Engineer: The target is a RidA family protein from Actinomycetes: MTLPFSTYRRAGNLVFLSGDVGFDKNGELVAGGLAAETTQTLANIDTKLQDLGLGLADVVSLTCYVTDITDKATMDGAYLEAFQGLPLPTRTTIEVSALPAGLSLEITAVAFDTGR

The starting antibody Fv is: VH: EVQLVESGGGLVQPGRSLRLSCAASGFTFESQLMHWVRQAPGKGLEWVSGINHKGNVTDYADSVKGRFTISRDNAKNSLYLQMNSLRAEDTALYYCAKLLLFTYWGGNSSAYWGQGTLVTVSS VL: DIQMTQSPSSLSASVGDRVTITCRASQSIYDGLNWFQHKPGKAPKLLIYGASSLKSGVPSRFSGSGSGTDFTLTISSLQPEDFATYYCQQSDWTIIYTFGQGTKLEIK

The predicted pose of the binder on its target:
């Protein structure tokens, strides 16, 4: 598999992650609509961060791309559940005309590495 | 077991309409991109149309754009193709398919095809 | 739109032969190319995905290579069951999918 971009890049203490989507470990989109897709997308981000010794608590900024902004409340519910007990990042949500492969949601994250 | 069962084919005159249906079972239909693919007599496979999991993003081959409409009903695990203004060159075996999605998050290796439903457009 | 061109259009070969089928994309599709086998009266069967990954249950005599615009399917030693039509297929980063015109592999 050849990618024309990095999975992550460090700039000082900041970690910039490529966007993620609601695919499970087998590359299949999770069932359950935008709520399940949001949960899985954030879990995938958390997994990438754990490989770097970080987690969702270290996320300082999210940008959420959706193809249907009228469904934002559904995403918000799953997002808040995933961050329960954690500091909330900054967040921007944008409706886009299309995402790769006809997907409904993509989230990109910036994390802060305290240098532990 | 995954099954995709097409129906609605038949013999029709040019300019008329047909609606194809595809009943899906054995997988989580509501989370999958779905496609129609056709094969005209003596010809190769031709992608006709695709639809995303929610049904709100669709696209079509140029040869059918404006005449065919893909849709889905996730509650019924069903995929549809409304074919209007049919032409002789639309004569083909029409397959319902779940095709591979290759992305940087990972490709899936699952492709499922029905057995096809024959559409013949002839005077 | 991406055009997929297969070569050759048809091929005659004997059991035991090594055959190579090529597919060219009109623009880079990275590794986004799949190979299908299609026999009359059967649904198409996935052989290779992501240019070079062998589908589970497909014999190891099938292999795929290439990236970008030029791709190759190789069958290292033909068996009687391998006589079929072979298609390359690309998936767009949208929902548009394109097939090559096919390569018919016939017994000599």
């Amino acid at each position: 598999m050849t990618l024309p971009f990095s999975t992550y890049r460090r700039a000082g203490n900041l970690v910039f992650l490529s966007g993620d989507v609601g695919f499970d470990k087998n590359g299949e989109l999770v069932a359950g609509g935008l709520a399940a897709e949001t949960t899985q997308t954030l879990a995938n981000i958390d997994t990438k961060l754990q490989d770097l010794g970080l987690g969702l608590a270290d996320v300082v900024s999210l940008t959420c791309y959706v193809t249907d902004i009228t469904d934002k409340a559904t995403m918000d519910g799953a997002y808040l559940e995933a961050f329960q007990g954690l500091p909330l990042p900054t967040r921007t949500t944008i409706e886009v005309s299309a995402l790769p492969a006809g997907l409904s949601l993509e989230i990109t994250a910036v994390a802060f590495d305290t240098g532990r | 077991e995954v099954q995709l069962v097409e129906s609605g084919g038949g013999l029709v005159q040019p300019g008329r309409s047909l609606r194809l249906s595809c009943a899906a079972s054995g997988f989580t239909f509501e989370s999958q991109l779905m496609h129609w693919v056709r094969q005209a007599p003596g010809k190769g496979l031709e992608w006709v149309s695709g639809i995303n999991h929610k049904g709100n993003v669709t696209d079509y081959a140029d040869s059918v754009k404006g005449r065919f409409t893909i849709s889905r009903d996730n509650a019924k695990n069903s995929l549809y193709l409304q074919m209007n203004s049919l032409r002789a060159e639309d004569t083909a075996l029409y397959y319902c398919a779940k095709l591979l999605l290759f992305t940087y998050w990972g490709g899936n290796s699952s492709a499922y095809w029905g057995q096809g439903t024959l559409v013949t457009v002839s005077s | 739109d991406i055009q997929m061109t297969q070569s050759p259009s048809s091929l005659s070969a004997s059991v035991g032969d090594r055959v190579t089928i090529t597919c060219r994309a009109s623009q880079s599709i990275y590794d986004g190319l799949n190979w299908f086998q299609h026999k009359p009266g059967k649904a198409p069967k996935l052989l290779i995905y992501g240019a070079s990954s062998l589908k589970s249950g497909v014999p190891s005599r099938f292999s795929g290579s290439g990236s970008g615009t030029d791709f190759t399917l190789t069958i290292s030693s033909l068996q009687p069951e391998d006589f079929a039509t072979y298609y390359c297929q690309q998936s767009d980063w949208t929902i548009i999918y394109t097939f090559g015109q096919g390569t018919k592999l016939e017994i000599k």

Where does it sit?

Analyst: Mostly on loops, at the target's N-terminus, around Gly19 to Ala31, and around Pro100 to Ser104. All structures and outcomes here are computed predictions, unverified by measurement. H: and L: mark the antibody's heavy and light chains, unprefixed residues are the target's, and numbering is sequential along each chain.

Engineer: What are H:Asn108Leu and H:Ser110Glu, in CDR-H3, likely to do to binding?

Analyst: Likely diminish it, so the starting design remains the incumbent, our best so far. H:Leu108 loses a glancing contact with Glu28, while H:Glu110 brings a like charge near it, possibly causing repulsion.

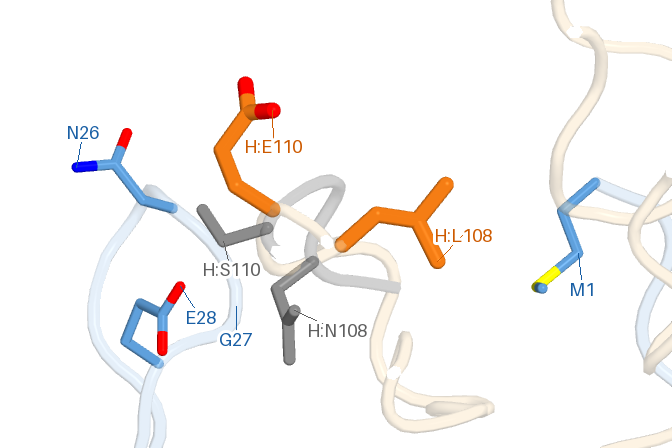
H:Asn108Leu and H:Ser110Glu near Asn26, Gly27 and Glu28, with old side chains gray, new ones orange and target residues blue. Dashes in these pictures mark polar contacts in a single prediction; a bond that most other predictions lack is treated as absent in the text.

Engineer: Is the variant with H:Thr103Phe and L:Tyr30Trp predicted to bind more strongly or more weakly?

Analyst: More weakly, by prediction. H:Phe103 adds Leu103 to its Phe23 contact, and L:Trp30 rests on Pro4 as the tyrosine does. The contacts don't explain the loss.

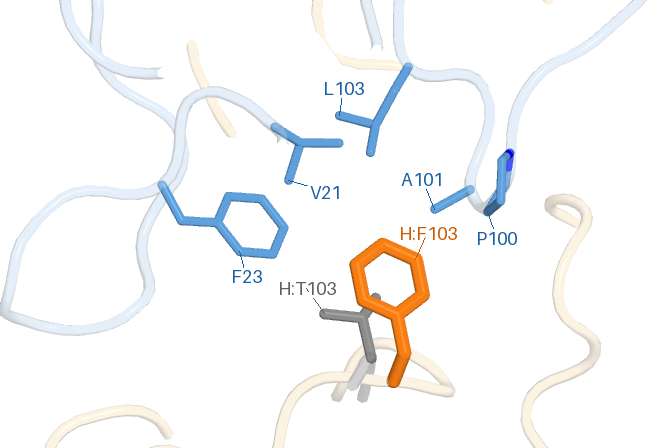
H:Thr103Phe near Phe23 and Leu103.

Engineer: Should H:Lys54Leu with H:Phe102Leu be considered a downgrade?

Analyst: No, a predicted upgrade, and the new incumbent. In CDR-H2, H:Leu54 trades a salt bridge with Asp71 for packing against Gly33. In CDR-H3, H:Leu102 only grazes Met1, which the phenylalanine lies against. A nonpolar side chain may suit the surface at Gly33, but neither mutation is isolated.

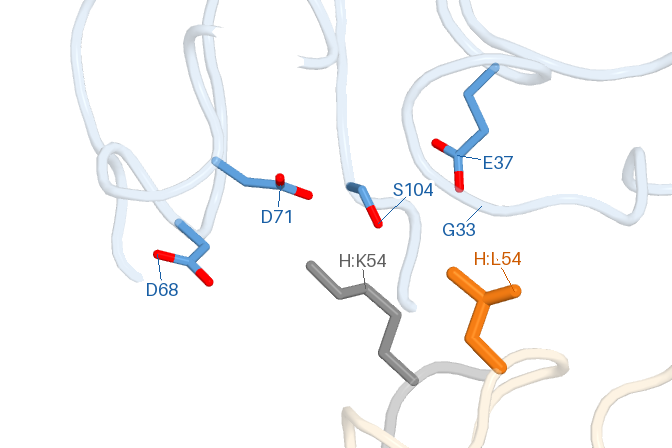
H:Lys54Leu near Gly33, Asp68 and Asp71.

Engineer: How are H:Leu33Phe, H:His53Asn and L:Trp93Val likely to affect binding?

Analyst: Likely very little, so the incumbent stays. In CDR-H1, H:Phe33 reaches Gly102 and Leu103, where leucine merely brushes Leu29 and Ala101. H:Asn53 adds a hydrogen bond to Glu37, but L:Val93 gives up Leu3 and Pro100. Gains and losses may cancel.

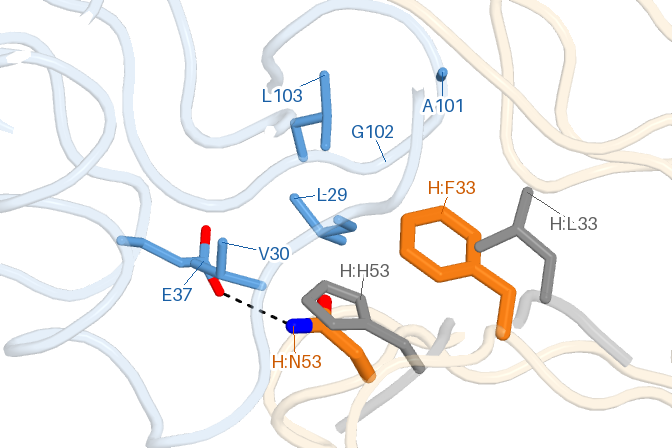
H:His53Asn and H:Leu33Phe near Glu37, Gly102 and Leu103.

Engineer: Do you expect a stronger or weaker binder from H:Leu54Lys with L:Tyr97Arg?

Analyst: A weaker one is expected. The restored lysine exchanges Gly33 packing for a salt bridge with Asp68. Neither residue at L:97 steadily touches the target, though an indirect effect is possible.

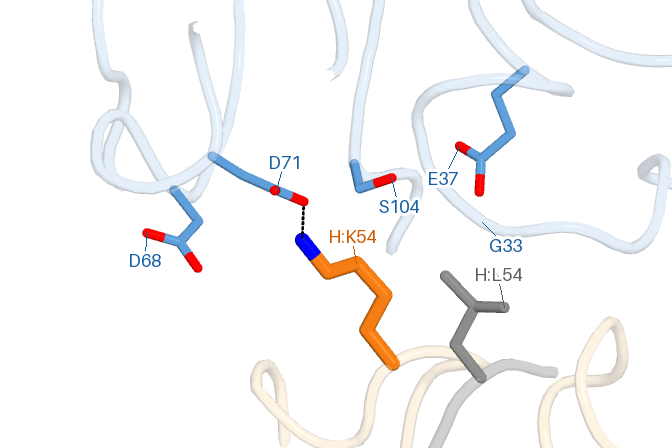
H:Leu54Lys near Gly33 and Asp68.

Engineer: Are H:His53Asn and L:Trp93Val, by themselves, a downgrade?

Analyst: Yes, a large predicted one. H:Asn53 again bonds to Glu37, while L:Val93, in CDR-L3, loses Leu3 but keeps Pro100. Only H:Leu33Phe separates this from step four, so the phenylalanine helps in this background, plausibly through its packing.

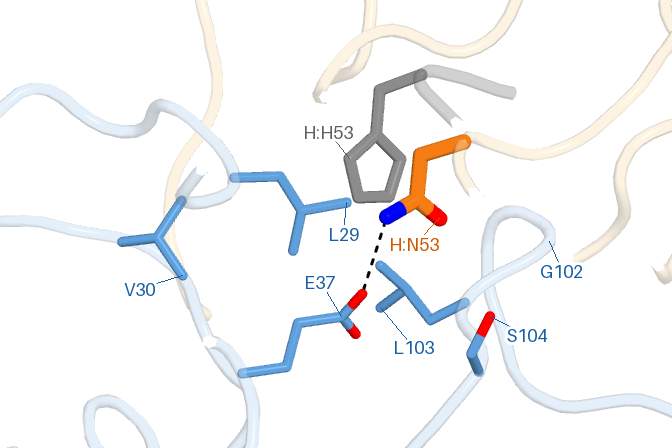
H:His53Asn near Leu29, Glu37 and Ser104.

Engineer: What are H:Ser31Asn and H:Gly107Arg likely to do to binding?

Analyst: Likely nothing, and neither is kept. H:Asn31 preserves the hydrogen bond to Leu29's backbone and adds Ala31 packing, perhaps offsetting the backbone bond to Gly27 that H:Arg107 loses.

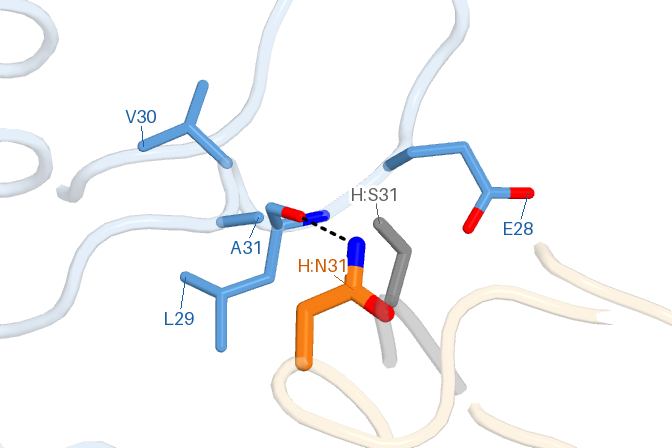
H:Ser31Asn near Leu29 and Ala31.

Engineer: Which better describes H:Glu30Phe with H:Gly107Ala, stronger or weaker?

Analyst: Far weaker, as modelled. H:Phe30 meets Ala31 just as glutamate does, H:Ala107 loses the Gly27 bond, and H:Ser31 loses its bond to Leu29. Step seven tolerates losing the Gly27 bond, so that alone seems insufficient to explain this.

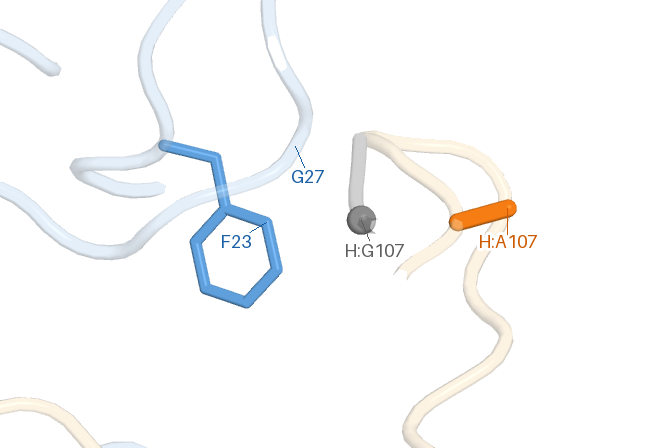
H:Gly107Ala near Phe23 and Gly27.

Engineer: Would H:His53Asn, H:Leu100Pro and L:Trp93Val count as a downgrade?

Analyst: No, essentially a lateral move in prediction, so the incumbent holds. H:Asn53 bonds to Val30's backbone, and L:Val93 loses Leu3 and Pro100. Against step six, H:Leu100Pro recovers considerable ground. Neither residue there steadily contacts the target, so proline may act by shaping CDR-H3.

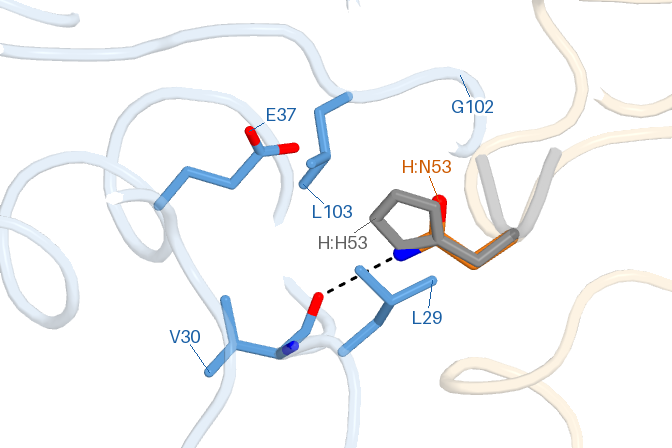
H:His53Asn near Leu29 and Val30.

Engineer: What is the likely effect on binding of H:Gln32Arg, H:Val57Gln and H:Gly106Tyr?

Analyst: Likely a decrease. H:Arg32 turns a hydrogen bond with Glu28 into a salt bridge and bonds to Leu29's backbone. H:Gln57 keeps the Gly102 contact, and H:Tyr106 only skims Asn26 and Gly27. These contacts leave the decline unexplained.

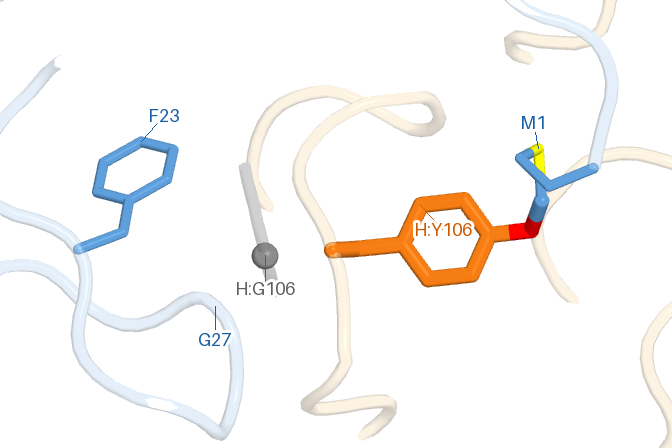
H:Gly106Tyr near Met1, Phe23 and Gly27.

Engineer: Is H:Leu102Tyr with L:Tyr97Arg modelled as stronger or weaker than the incumbent?

Analyst: It is modelled as weaker. H:Tyr102 fits closer against Met1, while L:Arg97 still finds no steady partner. Both variants with this arginine lose, suggesting it unsettles the antibody, though it never appears alone.

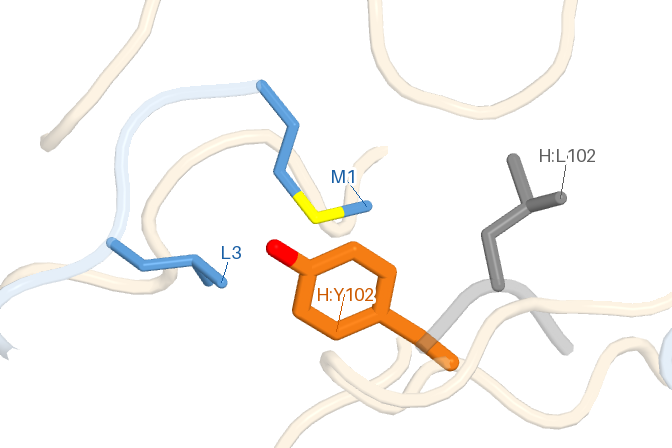
H:Leu102Tyr near Met1 and Leu3.

Engineer: Should we consider H:Leu33Phe, H:His53Asn and H:Leu102Phe a downgrade?

Analyst: No, a predicted upgrade, and all three carry forward. H:Phe33 covers Gly102 and Leu103, H:Asn53 bonds to Glu37, and the restored H:Phe102 has no lasting contact. Nearby, H:Asn52 gains a bond to Ser104, and H:Leu54 adds Leu34 and Ser104. Retaining L:Trp93 may explain the advantage over step four, but H:102 differs too.

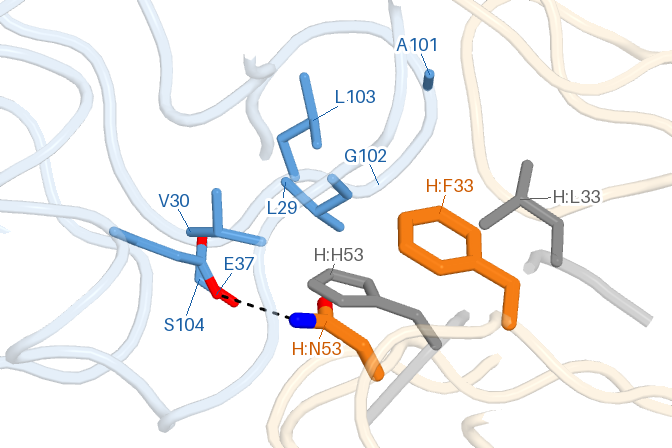
H:His53Asn and H:Leu33Phe near Glu37, Leu103 and Ser104.

Engineer: What are H:Asn52Gly, H:Asn56Gln and L:Thr94Val likely to do to binding?

Analyst: Likely diminish it greatly, and the variant cannot be placed reliably. In the incumbent, H:Asn52 bonds to Gly102 and Ser104, H:Asn56 bonds to Thr67 and Ser104, and L:Thr94 hardly reaches the target. Disrupting that network is a plausible cause.

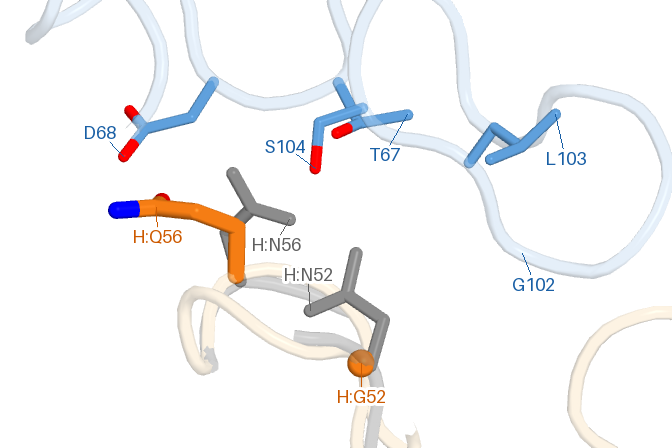
H:Asn56Gln and H:Asn52Gly laid onto the incumbent's pose, near Thr67, Gly102 and Ser104.

Engineer: Do H:Ser31Ala and H:Phe33Tyr make a stronger or weaker binder?

Analyst: A much weaker one is predicted, with no dependable binding position. The added hydroxyl might fit poorly against Gly102 and Leu103, but replacing the serine beside Ala31 could also matter.

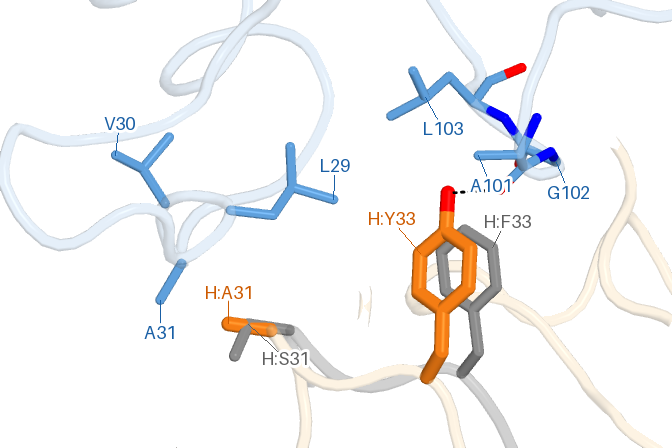
H:Phe33Tyr and H:Ser31Ala laid onto the incumbent's pose, near Ala31, Gly102 and Leu103.

Engineer: Is H:Asn52Gln with H:Gly106Ser a downgrade?

Analyst: Yes, a severe one in prediction, and its placement is uncertain. Glutamine may be too long for the bonds to Gly102 and Ser104, or serine may distort the loop where glycine skirts Phe23 and Gly27.

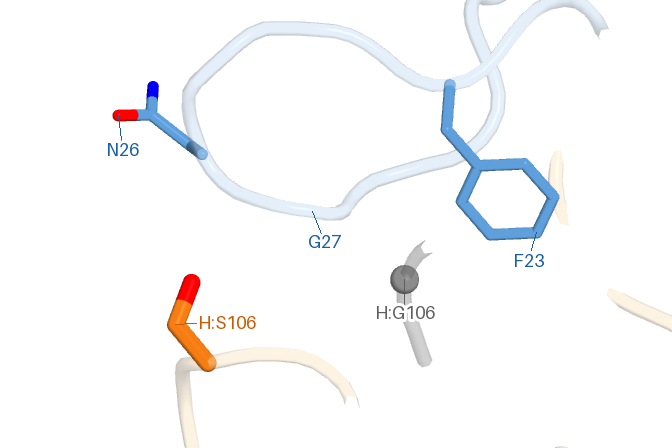
H:Gly106Ser laid onto the incumbent's pose, near Phe23, Asn26 and Gly27.

Engineer: How are H:Leu100Pro and L:Asp31Trp likely to change binding?

Analyst: They likely enhance it, and both are kept. In CDR-L1, an aspartate without a steady partner becomes a tryptophan lying against nonpolar Met1 and Leu3, although H:Tyr104 lets go of Met1 and Pro4. H:Pro100 again makes no stable contact. New packing, loop shape or both could be responsible.

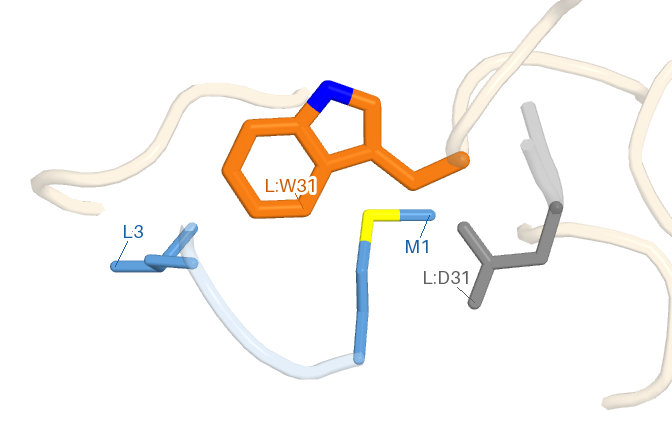
L:Asp31Trp near Met1 and Leu3.

Engineer: Which design is best overall?

Analyst: This one, predicted to bind far better than the start, with a confidently modelled interface. It carries H:Leu33Phe, H:His53Asn, H:Lys54Leu, H:Leu100Pro and L:Asp31Trp: VH: EVQLVESGGGLVQPGRSLRLSCAASGFTFESQFMHWVRQAPGKGLEWVSGINNLGNVTDYADSVKGRFTISRDNAKNSLYLQMNSLRAEDTALYYCAKLPLFTYWGGNSSAYWGQGTLVTVSS VL: DIQMTQSPSSLSASVGDRVTITCRASQSIYWGLNWFQHKPGKAPKLLIYGASSLKSGVPSRFSGSGSGTDFTLTISSLQPEDFATYYCQQSDWTIIYTFGQGTKLEIK

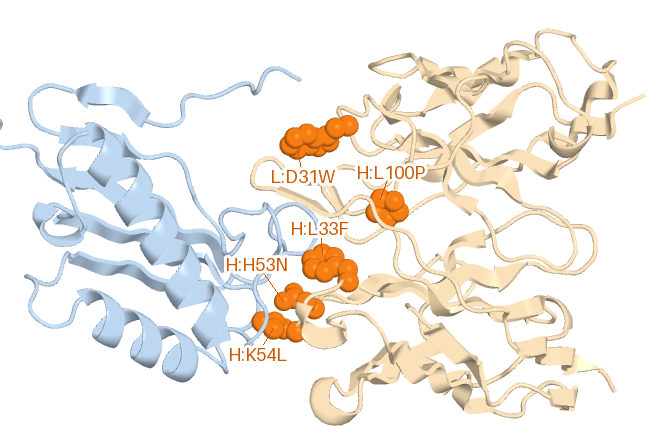
The final complex, with the target pale blue, the binder pale orange and side chains that differ from the start as orange spheres.

Engineer: What does this target want from a binder?

Analyst: The predictions favor aromatic side chains on its nonpolar patches: H:Phe33 on Gly102 and Leu103, L:Trp93 on Pro100, and L:Trp31 on Met1 and Leu3. Two unmutated residues also carry the interface: H:Trp105, among Gly19, Val21, Phe23, Pro100 and Leu103, and H:Tyr104, on Leu3 and Phe5.

In CDR-H2 they favor short amides, with H:Asn52, H:Asn53 and H:Asn56 sharing the bonds to Glu37, Thr67, Gly102 and Ser104, beside a nonpolar H:Leu54. In CDR-H3 they favor proline at H:100, with glycine retained at H:106 and H:107.

They argue against resizing H:Asn52 or H:Asn56, shrinking L:Trp93, or introducing H:Tyr33, L:Arg97 or an acid near Glu28, although each of these warnings rests on mutations made in combination.